Designing a nanobody against a monooxygenase

This site on the monooxygenase is built largely from strands and loops, where hydrophobic side chains lie among polar groups and exposed backbone. A binder has to cover the greasy surfaces while replacing the hydrogen bonds that buried polar atoms would otherwise make with water.

Target sequence: MSATAANVYIALQNNDDTRPIIDAITEANPHAVVSQFPAMVKIDAPGHLTIVRELVAGKLGRDWDLQEIHLNLISLCGNIDEDEDAFTLRWNA

Starting nanobody: QVQLVETGGGLVQPGGSLRLSCTASGFTFSNAWMHWVRQAPGKGLEWLSGIWPDGSRTFYADSVKGRFTISRDNAKNTLYLQMNSLQPDDTAVYFCAKFGDPDNPEAEDYWGQGTQVTVSS

Predicted complex (target, then binder):
């Protein structure tokens, strides 16, 4: 029996273009665990994981549309809940 | 239950090619993000490539980009890795992998048994 909430995760390409995005995700989700590989970063979190548009844009130094996440998205696990401001993975559907 | 079986490894000379296959069962293959990962002797796991469930997007580590091609045949529940221009540094056990399950919050990561690729003159 798992003692923790079920995990969600997002896996992104790990390159210069995605580093600010990964930093924003890590900052917004202090409960997340980051597994770093040479070309991929997998970010696991119990319960939920939120990507905040304004935080990503701030790290990039430019406007960023949440839909741009798909350009670097290798895989994910969790129910997607997305609006203009945030992309959230969770199991509480 | 999830089962992933890799085949197609072997011994090849530098510059050679191999095609790996991964046959999947026990889950809806066409709904799964699939990956190739390798482990060289004495090293940790290295993620190589990923592909979306419908095959519409593919991703590669810089170390293999341009040499390796991931593909899938959802009608055959099979994932492929075409490996060209192989070099000794490509020597490793190659695994196909499925991370979690989009429909099951308690699903774990699954790996095949792996297939050995040895590049040596």
């Amino acid at each position: 029996m798992s003692a923790t909430a079920a995990n969600v995760y997002i896996a992104l390409q790990n390159n210069d273009d995605t580093r600010p995005i990964i930093d924003a995700i890590t900052e917004a989700n202090p409960h997340a665990v980051v597994s770093q590989f040479p070309a991929m970063v997998k970010i696991d979190a119990p319960g939920h994981l939120t990507i905040v548009r304004e935080l990503v844009a701030g790290k990039l130094g430019r406007d960023w549309d949440l839909q741009e996440i798909h350009l670097n998205l290798i895989s994910l696990c969790g129910n997607i809940d997305e609006d203009e401001d945030a992309f959230t993975l969770r199991w509480n559907a | 239950q999830v089962q992933l079986v890799e085949t197609g490894g072997g011994l090849v000379q530098p510059g050679g090619s191999l095609r790996l296959s991964c046959t999947a069962s026990g889950f809806t293959f066409s709904n799964a993000w699939m990956h190739w990962v390798r482990q060289a002797p004495g090293k940790g796991l290295e993620w190589l490539s990923g592909i979306w469930p419908d095959g519409s997007r593919t991703f590669y580590a810089d170390s293999v980009k341009g040499r390796f091609t991931i593909s899938r045949d959802n009608a055959k529940n099979t994932l492929y890795l075409q490996m060209n221009s192989l070099q000794p540094d490509d020597t490793a056990v190659y695994f196909c992998a499925k991370f979690g399950d989009p429909d099951n919050p308690e699903a774990e990561d699954y790996w095949g048994q792996g297939t050995q690729v040895t590049v040596s003159s």

All structures and binding effects here are evaluated in silico, not measured. Residues are numbered sequentially along each chain, without an antibody numbering scheme.

At the outset, the binder's Trp33, His35, Trp47, Trp52 and Phe59 line the target stretch from Leu73 to Leu76, while its CDR3 loop reaches target Ala6, Tyr9, Met40, Lys42 and Trp91. Each candidate mutates the parent sequence, meaning the best binder so far, and its mutations are kept only if it ranks better.

1. Q: What follows from His35 to Phe in CDR1, Arg57 to Tyr in CDR2 and Gly100 to Asn in CDR3?
A: The candidate ranks worse. In the parent, His35 hydrogen-bonds to target Ser75, while the other two only graze the target. Phenylalanine cannot make that bond, a plausible cost, but the candidate has no reliable modelled placement to confirm it.

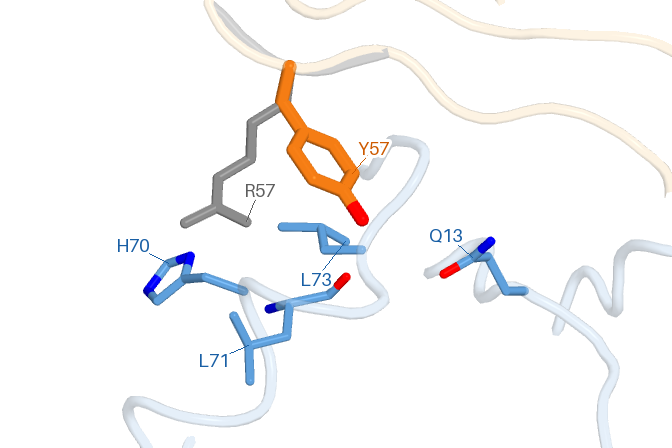
Arg57 to Tyr, overlaid on the parent's pose near target His70, Leu71 and Leu73, with the old side chain gray, the new one orange and target residues blue. Throughout, dashed lines are the polar contacts of just the one model drawn; only those that persist from model to model count as bonds in the text.

2. Q: How does CDR3 respond to Phe99 to Trp, Asp101 to Pro and Pro102 to Ala?
A: Computed binding goes down. Phe99 originally rests against target Tyr9, Met40 and Lys42, whereas the other two make marginal contact. The new arrangement is uncertain; a bulkier ring or a relocated proline could disturb the loop.

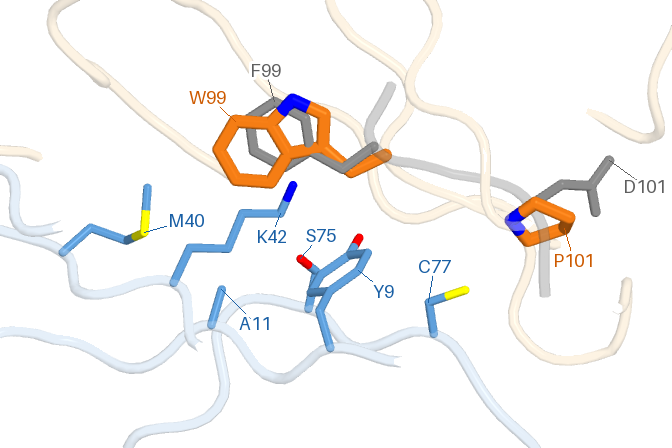
Phe99 to Trp and Asp101 to Pro, with target Tyr9, Met40, Lys42 and Cys77.

3. Q: What about Arg57 to Val, Pro102 to Tyr and Pro105 to Arg?
A: This candidate ranks far better and becomes the parent sequence. Val57 gives up faint contacts, position 102 stays peripheral, and Arg105 only brushes target Ala6 and Trp91, where proline packs. Elsewhere, binder Tyr60 gains a backbone hydrogen bond to target Gln13, and binder Ala107 meets target Asn7. The benefit may be indirect and cannot be assigned to one mutation.

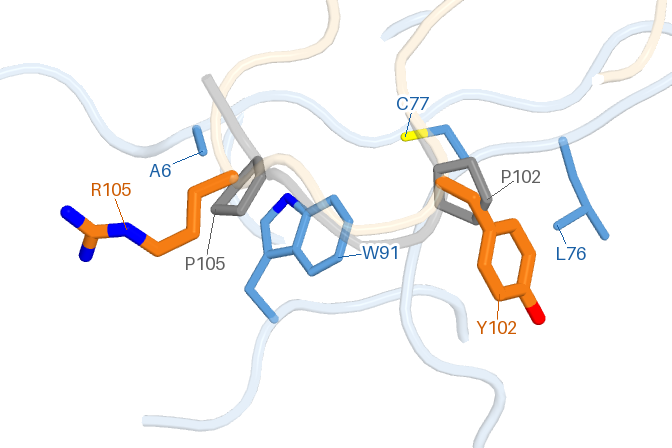
Pro105 to Arg and Pro102 to Tyr, with target Ala6, Leu76, Cys77 and Trp91.

4. Q: What does the lone reversal Arg105 to Pro do?
A: It is predicted to be beneficial and is carried forward. A glancing contact becomes packing against target Trp91, although binder Ala107 leaves target Asn7. Proline rings often sit well on aromatic faces, and the previous gain apparently comes despite the arginine.

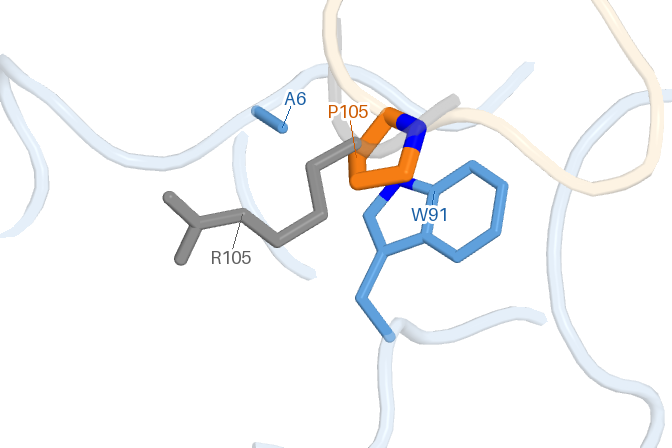
Arg105 to Pro, with target Ala6 and Trp91.

5. Q: How do Phe59 to Tyr, Phe99 to Ile and Asp103 to Pro fare?
A: They are expected to hurt greatly. The parent's Phe59 covers target Leu71 through Ile74, its Phe99 lies on target Tyr9 and Lys42, and its Asp103 skims target Trp91. Altering two packing rings may be responsible, though no dependable structure emerges.

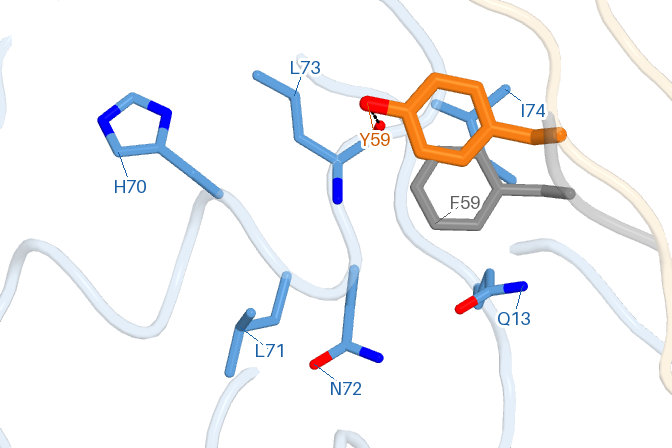
Phe59 to Tyr, with target Gln13 and His70 through Ile74.

6. Q: What is the effect of Phe99 to Met alone?
A: Computed binding falls sharply. Methionine retains the backbone hydrogen bond to target Tyr9 and the packing on Tyr9 and Lys42, but binder Tyr60 loses its bond to target Gln13. The local contacts do not explain so large a drop.

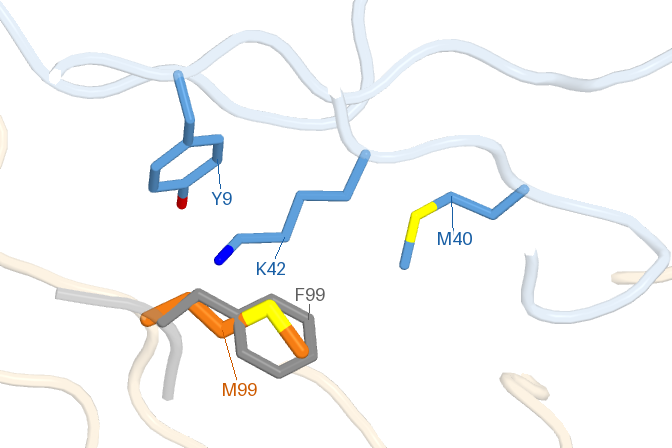
Phe99 to Met, with target Tyr9, Met40 and Lys42.

7. Q: In CDR1, what comes of Trp33 to Phe?
A: The mutation is predicted to be strongly deleterious. Phenylalanine still packs along target Ser75 and Leu76, and now Ile74, but the hydrogen bond to the Ile74 backbone disappears, probably because the indole NH is gone. Binder Leu45 also leaves target Phe37, and binder Asp109 loses its salt bridge with target Lys42.

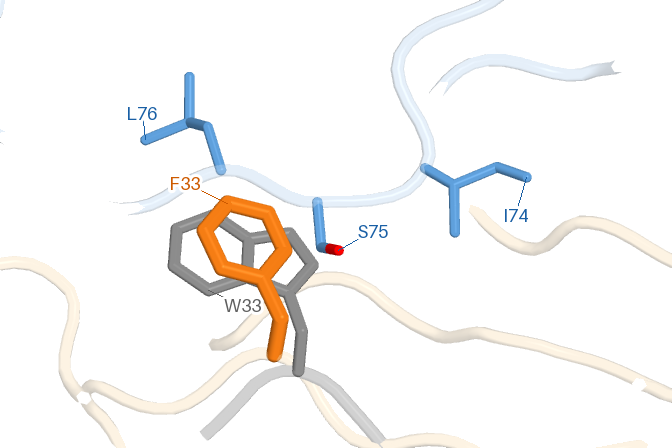
Trp33 to Phe, with target Ile74, Ser75 and Leu76.

8. Q: And Trp33 to Ser, with Asp101 to Phe and Asp103 to Glu?
A: The combination ranks far worse. Both aspartates have only slight contact in the parent, so suspicion falls on serine, likely too small to cover target Ser75 and Leu76 as tryptophan does. The candidate cannot be placed reliably enough to check.

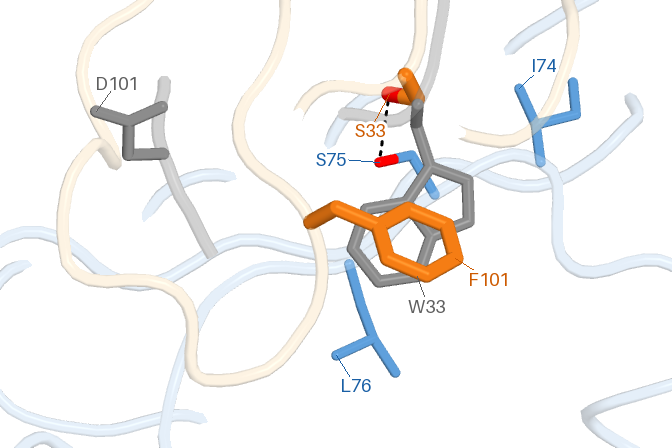
Trp33 to Ser and Asp101 to Phe, with target Ile74, Ser75 and Leu76.

9. Q: What happens with Val57 to Arg, Tyr102 to Ser and Glu106 to Tyr?
A: Computed binding goes up, and all three enter the parent sequence. Neither Val57 nor Glu106 has a lasting contact, whereas Arg57 hydrogen-bonds to the target Leu71 backbone and Tyr106 covers target Thr4, Ala5 and Ala6. Ser102 remains marginal. Binder Pro105 adds packing on target Ala6 and a backbone-to-backbone bond with Asn7, while binder Phe59 leaves target Leu71. Several of these gains could contribute.

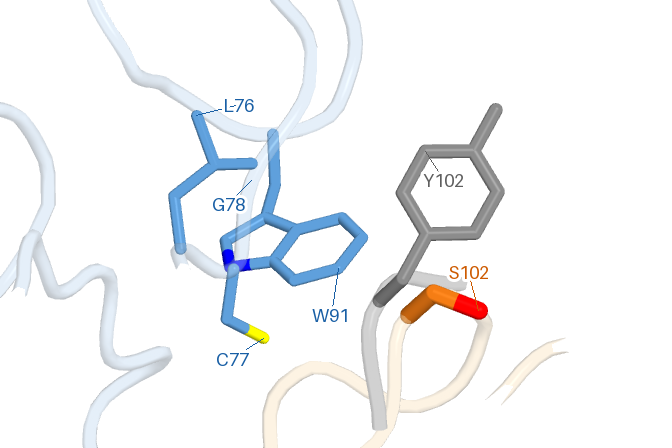
Tyr102 to Ser, with target Leu76, Cys77, Gly78 and Trp91.

10. Q: How does Arg57 to Tyr perform by itself?
A: It is expected to hurt. The hydrogen bond to the target Leu71 backbone vanishes, and tyrosine finds no stable partner. Arginine's long, flexible side chain probably brings a donor to that backbone more easily.

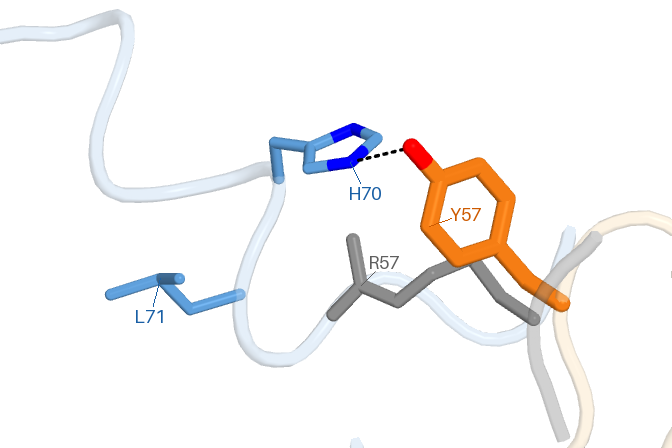
Arg57 to Tyr, with target His70 and Leu71.

11. Q: Where do Trp33 to Asn, Phe59 to Met and Asp101 to Leu lead?
A: The candidate ranks worse. Asn33 keeps tryptophan's current bond to the target Leu76 backbone and adds one to Tyr9, but packs only on Ser75. Met59 trades target Asn72 and Leu73 for Gln13, and Leu101 stays peripheral. Binder Arg57 switches to the target Leu73 backbone, binder Trp52 loses its bond there, and binder Asp109 nears the like-charged target Asp44. Thinner packing and repulsion may outweigh the new bonds.

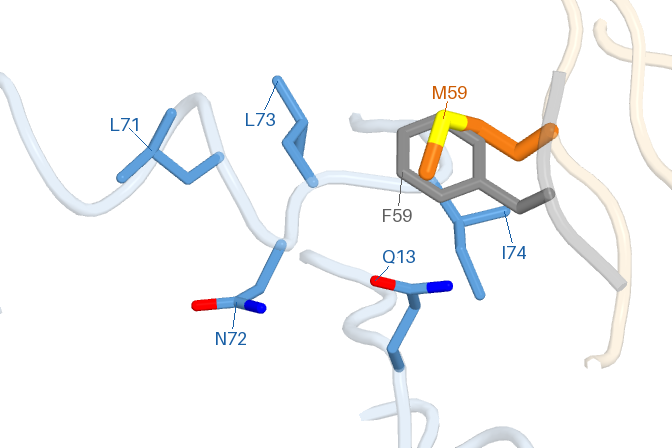
Phe59 to Met, with target Gln13 and Leu71 through Ile74.

12. Q: What does Pro105 to Val change?
A: It is predicted to be deleterious. Proline packs on target Ala6 and Trp91 and bonds to the Asn7 backbone; valine merely grazes Ala6. Binder Tyr106 loses target Ala6, and binder Phe59 loses target Asn72. Valine is also small and nonpolar, so proline's ring geometry seems to matter.

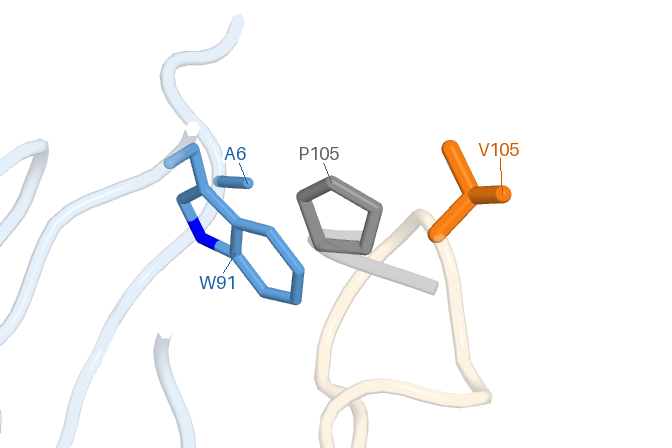
Pro105 to Val, with target Ala6 and Trp91.

13. Q: Next door, how does Tyr106 to Leu fare?
A: Computed binding drops steeply. Packing across target Thr4, Ala5 and Ala6 shrinks to a light touch on Ala6, and binder Pro105 loses its bond with target Asn7. Tyrosine's broad, flat face may cover these small residues better than a branched chain can.

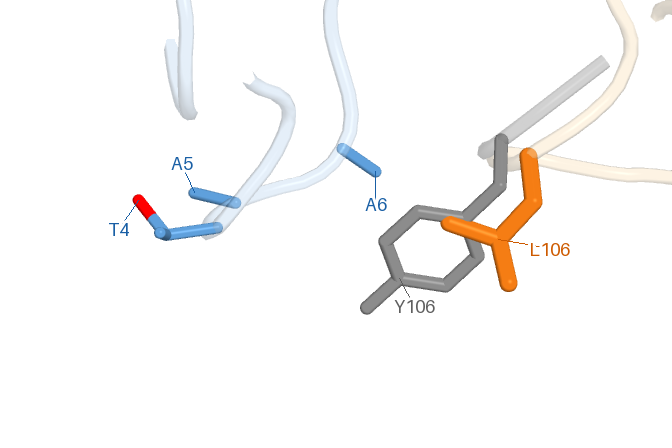
Tyr106 to Leu, with target Thr4, Ala5 and Ala6.

14. Q: What results from Gly50 to Ile in CDR2, Ser102 to Lys and Tyr106 to His?
A: Together they rank far worse. The parent's Gly50 just reaches target Ile74, and its Ser102 skims target Cys77 and Trp91. Isoleucine might crowd the interface, and histidine might cover target Thr4 through Ala6 less fully, but the modelled complex is too uncertain to tell.

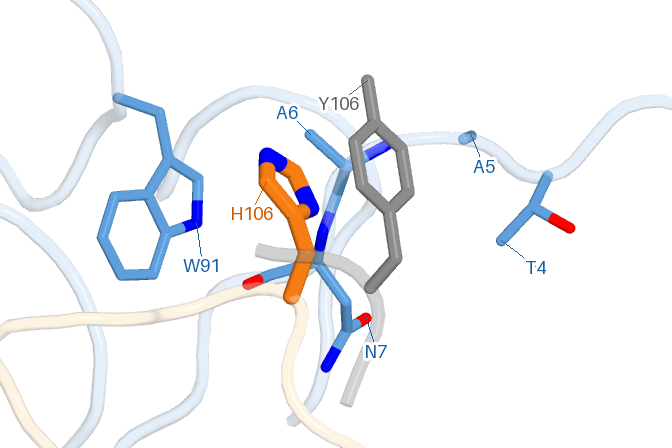
Tyr106 to His, overlaid on the parent's pose near target Thr4 through Asn7 and Trp91.

15. Q: What does one added methyl group, Gly100 to Ala, do?
A: It is expected to hurt badly. Glycine has no persistent target contact, while alanine's backbone bonds to target Tyr9. However, binder Phe99 loses its own bond to that tyrosine, and binder Pro105 loses its bond to target Asn7. Glycine probably permits a loop shape that supports both.

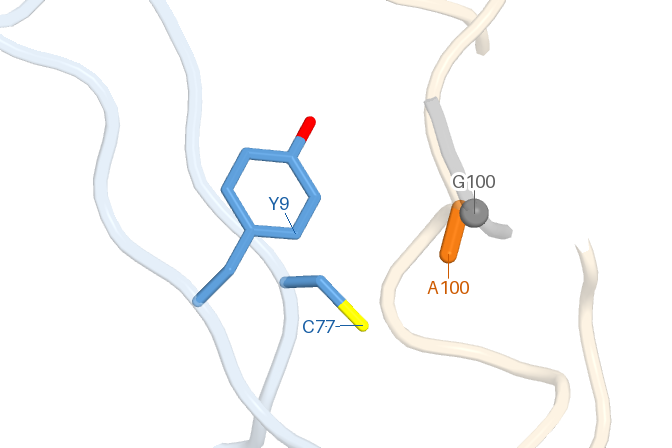
Gly100 to Ala, with target Tyr9 and Cys77.

16. Q: How does CDR2 take Gly50 to Met, Trp52 to His and Arg57 to His?
A: The set is predicted to be highly deleterious. In the parent, Trp52 packs on target Leu73 and bonds to its backbone, and Arg57 bonds to that of target Leu71. Shorter histidines may not reach, and methionine may crowd target Ile74, although no trustworthy pose is available.

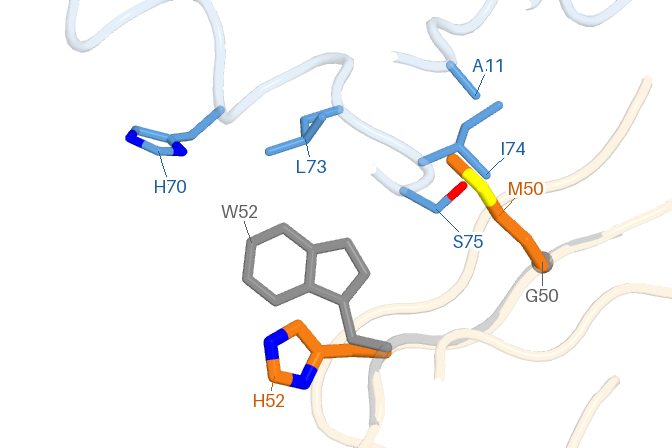
Gly50 to Met and Trp52 to His, overlaid on the parent's pose near target His70, Leu73 and Ile74.

17. Q: What about Trp52 to Gln, Phe99 to Val and Pro105 to Ser?
A: This candidate ranks much worse. Each original residue combines packing with a hydrogen bond, to target Leu73, Tyr9 and Asn7 respectively. The new binding geometry is unresolved, perhaps because three separate footholds change together.

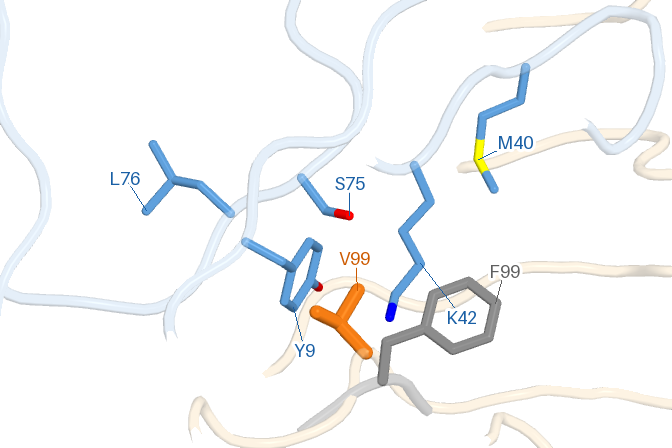
Phe99 to Val, overlaid on the parent's pose near target Tyr9, Met40 and Lys42.

18. Q: What does one added hydroxyl group, Phe99 to Tyr, do?
A: Computed binding goes far down. Contacts with target Tyr9 and Lys42 survive, but packing on Met40 is lost, and the binder's framework residues Leu45 and Trp47 both leave target Phe37. The hydroxyl may fit poorly here and shift the binder.

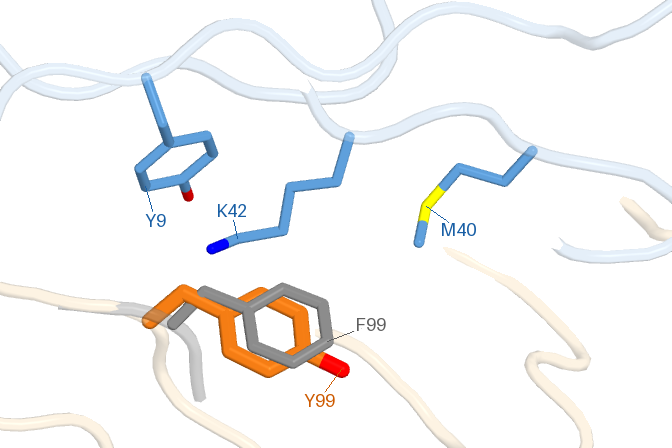
Phe99 to Tyr, with target Tyr9, Met40 and Lys42.

19. Q: How do Phe59 to Leu, Phe99 to Met and Pro105 to Val perform together?
A: They are expected to hurt severely. Leu59 exchanges target Ile74 for Gln13, Met99 only skims target Tyr9 and Ser75, and Val105 meets target Ala3 and Trp91 without the Asn7 bond. Despite some new packing elsewhere, binder His35 loses its bond to target Ser75, and the framework leaves target Phe37. Hydrophobicity alone seems a poor substitute for shape.

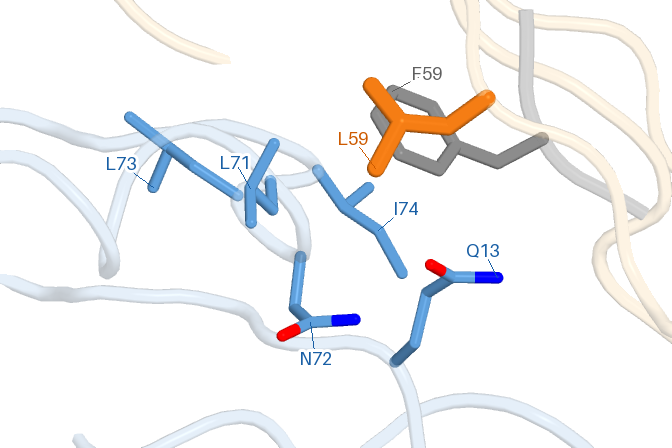
Phe59 to Leu, with target Gln13 and Leu71 through Ile74.

The best design overall is candidate 9, which ranks far better than the start and has a confidently predicted interface. Because positions 57 and 105 revert, its net mutations are Pro102 to Ser and Glu106 to Tyr.

Final nanobody: QVQLVETGGGLVQPGGSLRLSCTASGFTFSNAWMHWVRQAPGKGLEWLSGIWPDGSRTFYADSVKGRFTISRDNAKNTLYLQMNSLQPDDTAVYFCAKFGDSDNPYAEDYWGQGTQVTVSS

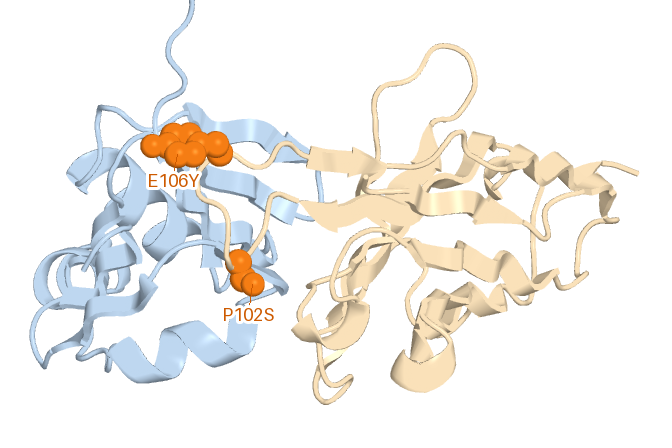
The final complex, with the target pale blue, the binder pale orange and side chains that differ from the start as orange spheres.

Along target Leu71 through Leu76, the predictions favor aromatic packing combined with hydrogen bonding: the binder's Trp33 and Trp52 do both, His35 and Arg57 supply bonds, and Phe59 supplies a nonpolar face. In CDR3 they favor Phe99 against target Tyr9, Met40 and Lys42, Pro105 against target Ala6 and Trp91, and Tyr106 over target Thr4 through Ala6, with glycine at binder position 100.

The modelled interface also uses binder Leu45 and Trp47 on target Phe37, the binder Tyr60 backbone on target Gln13, and binder Asp109 opposite target Lys42. These four are never mutated, and binder positions 35, 52 and 59 change only in combinations, so their preferences are less certain.

The predictions disfavor phenylalanine at binder position 33, tyrosine at 57, methionine or tyrosine at 99, alanine at 100, valine at 105 and leucine at 106. Several of these look conservative yet cost contacts elsewhere, so the favored side chains are those that fit locally while preserving the surrounding packing and backbone hydrogen bonds.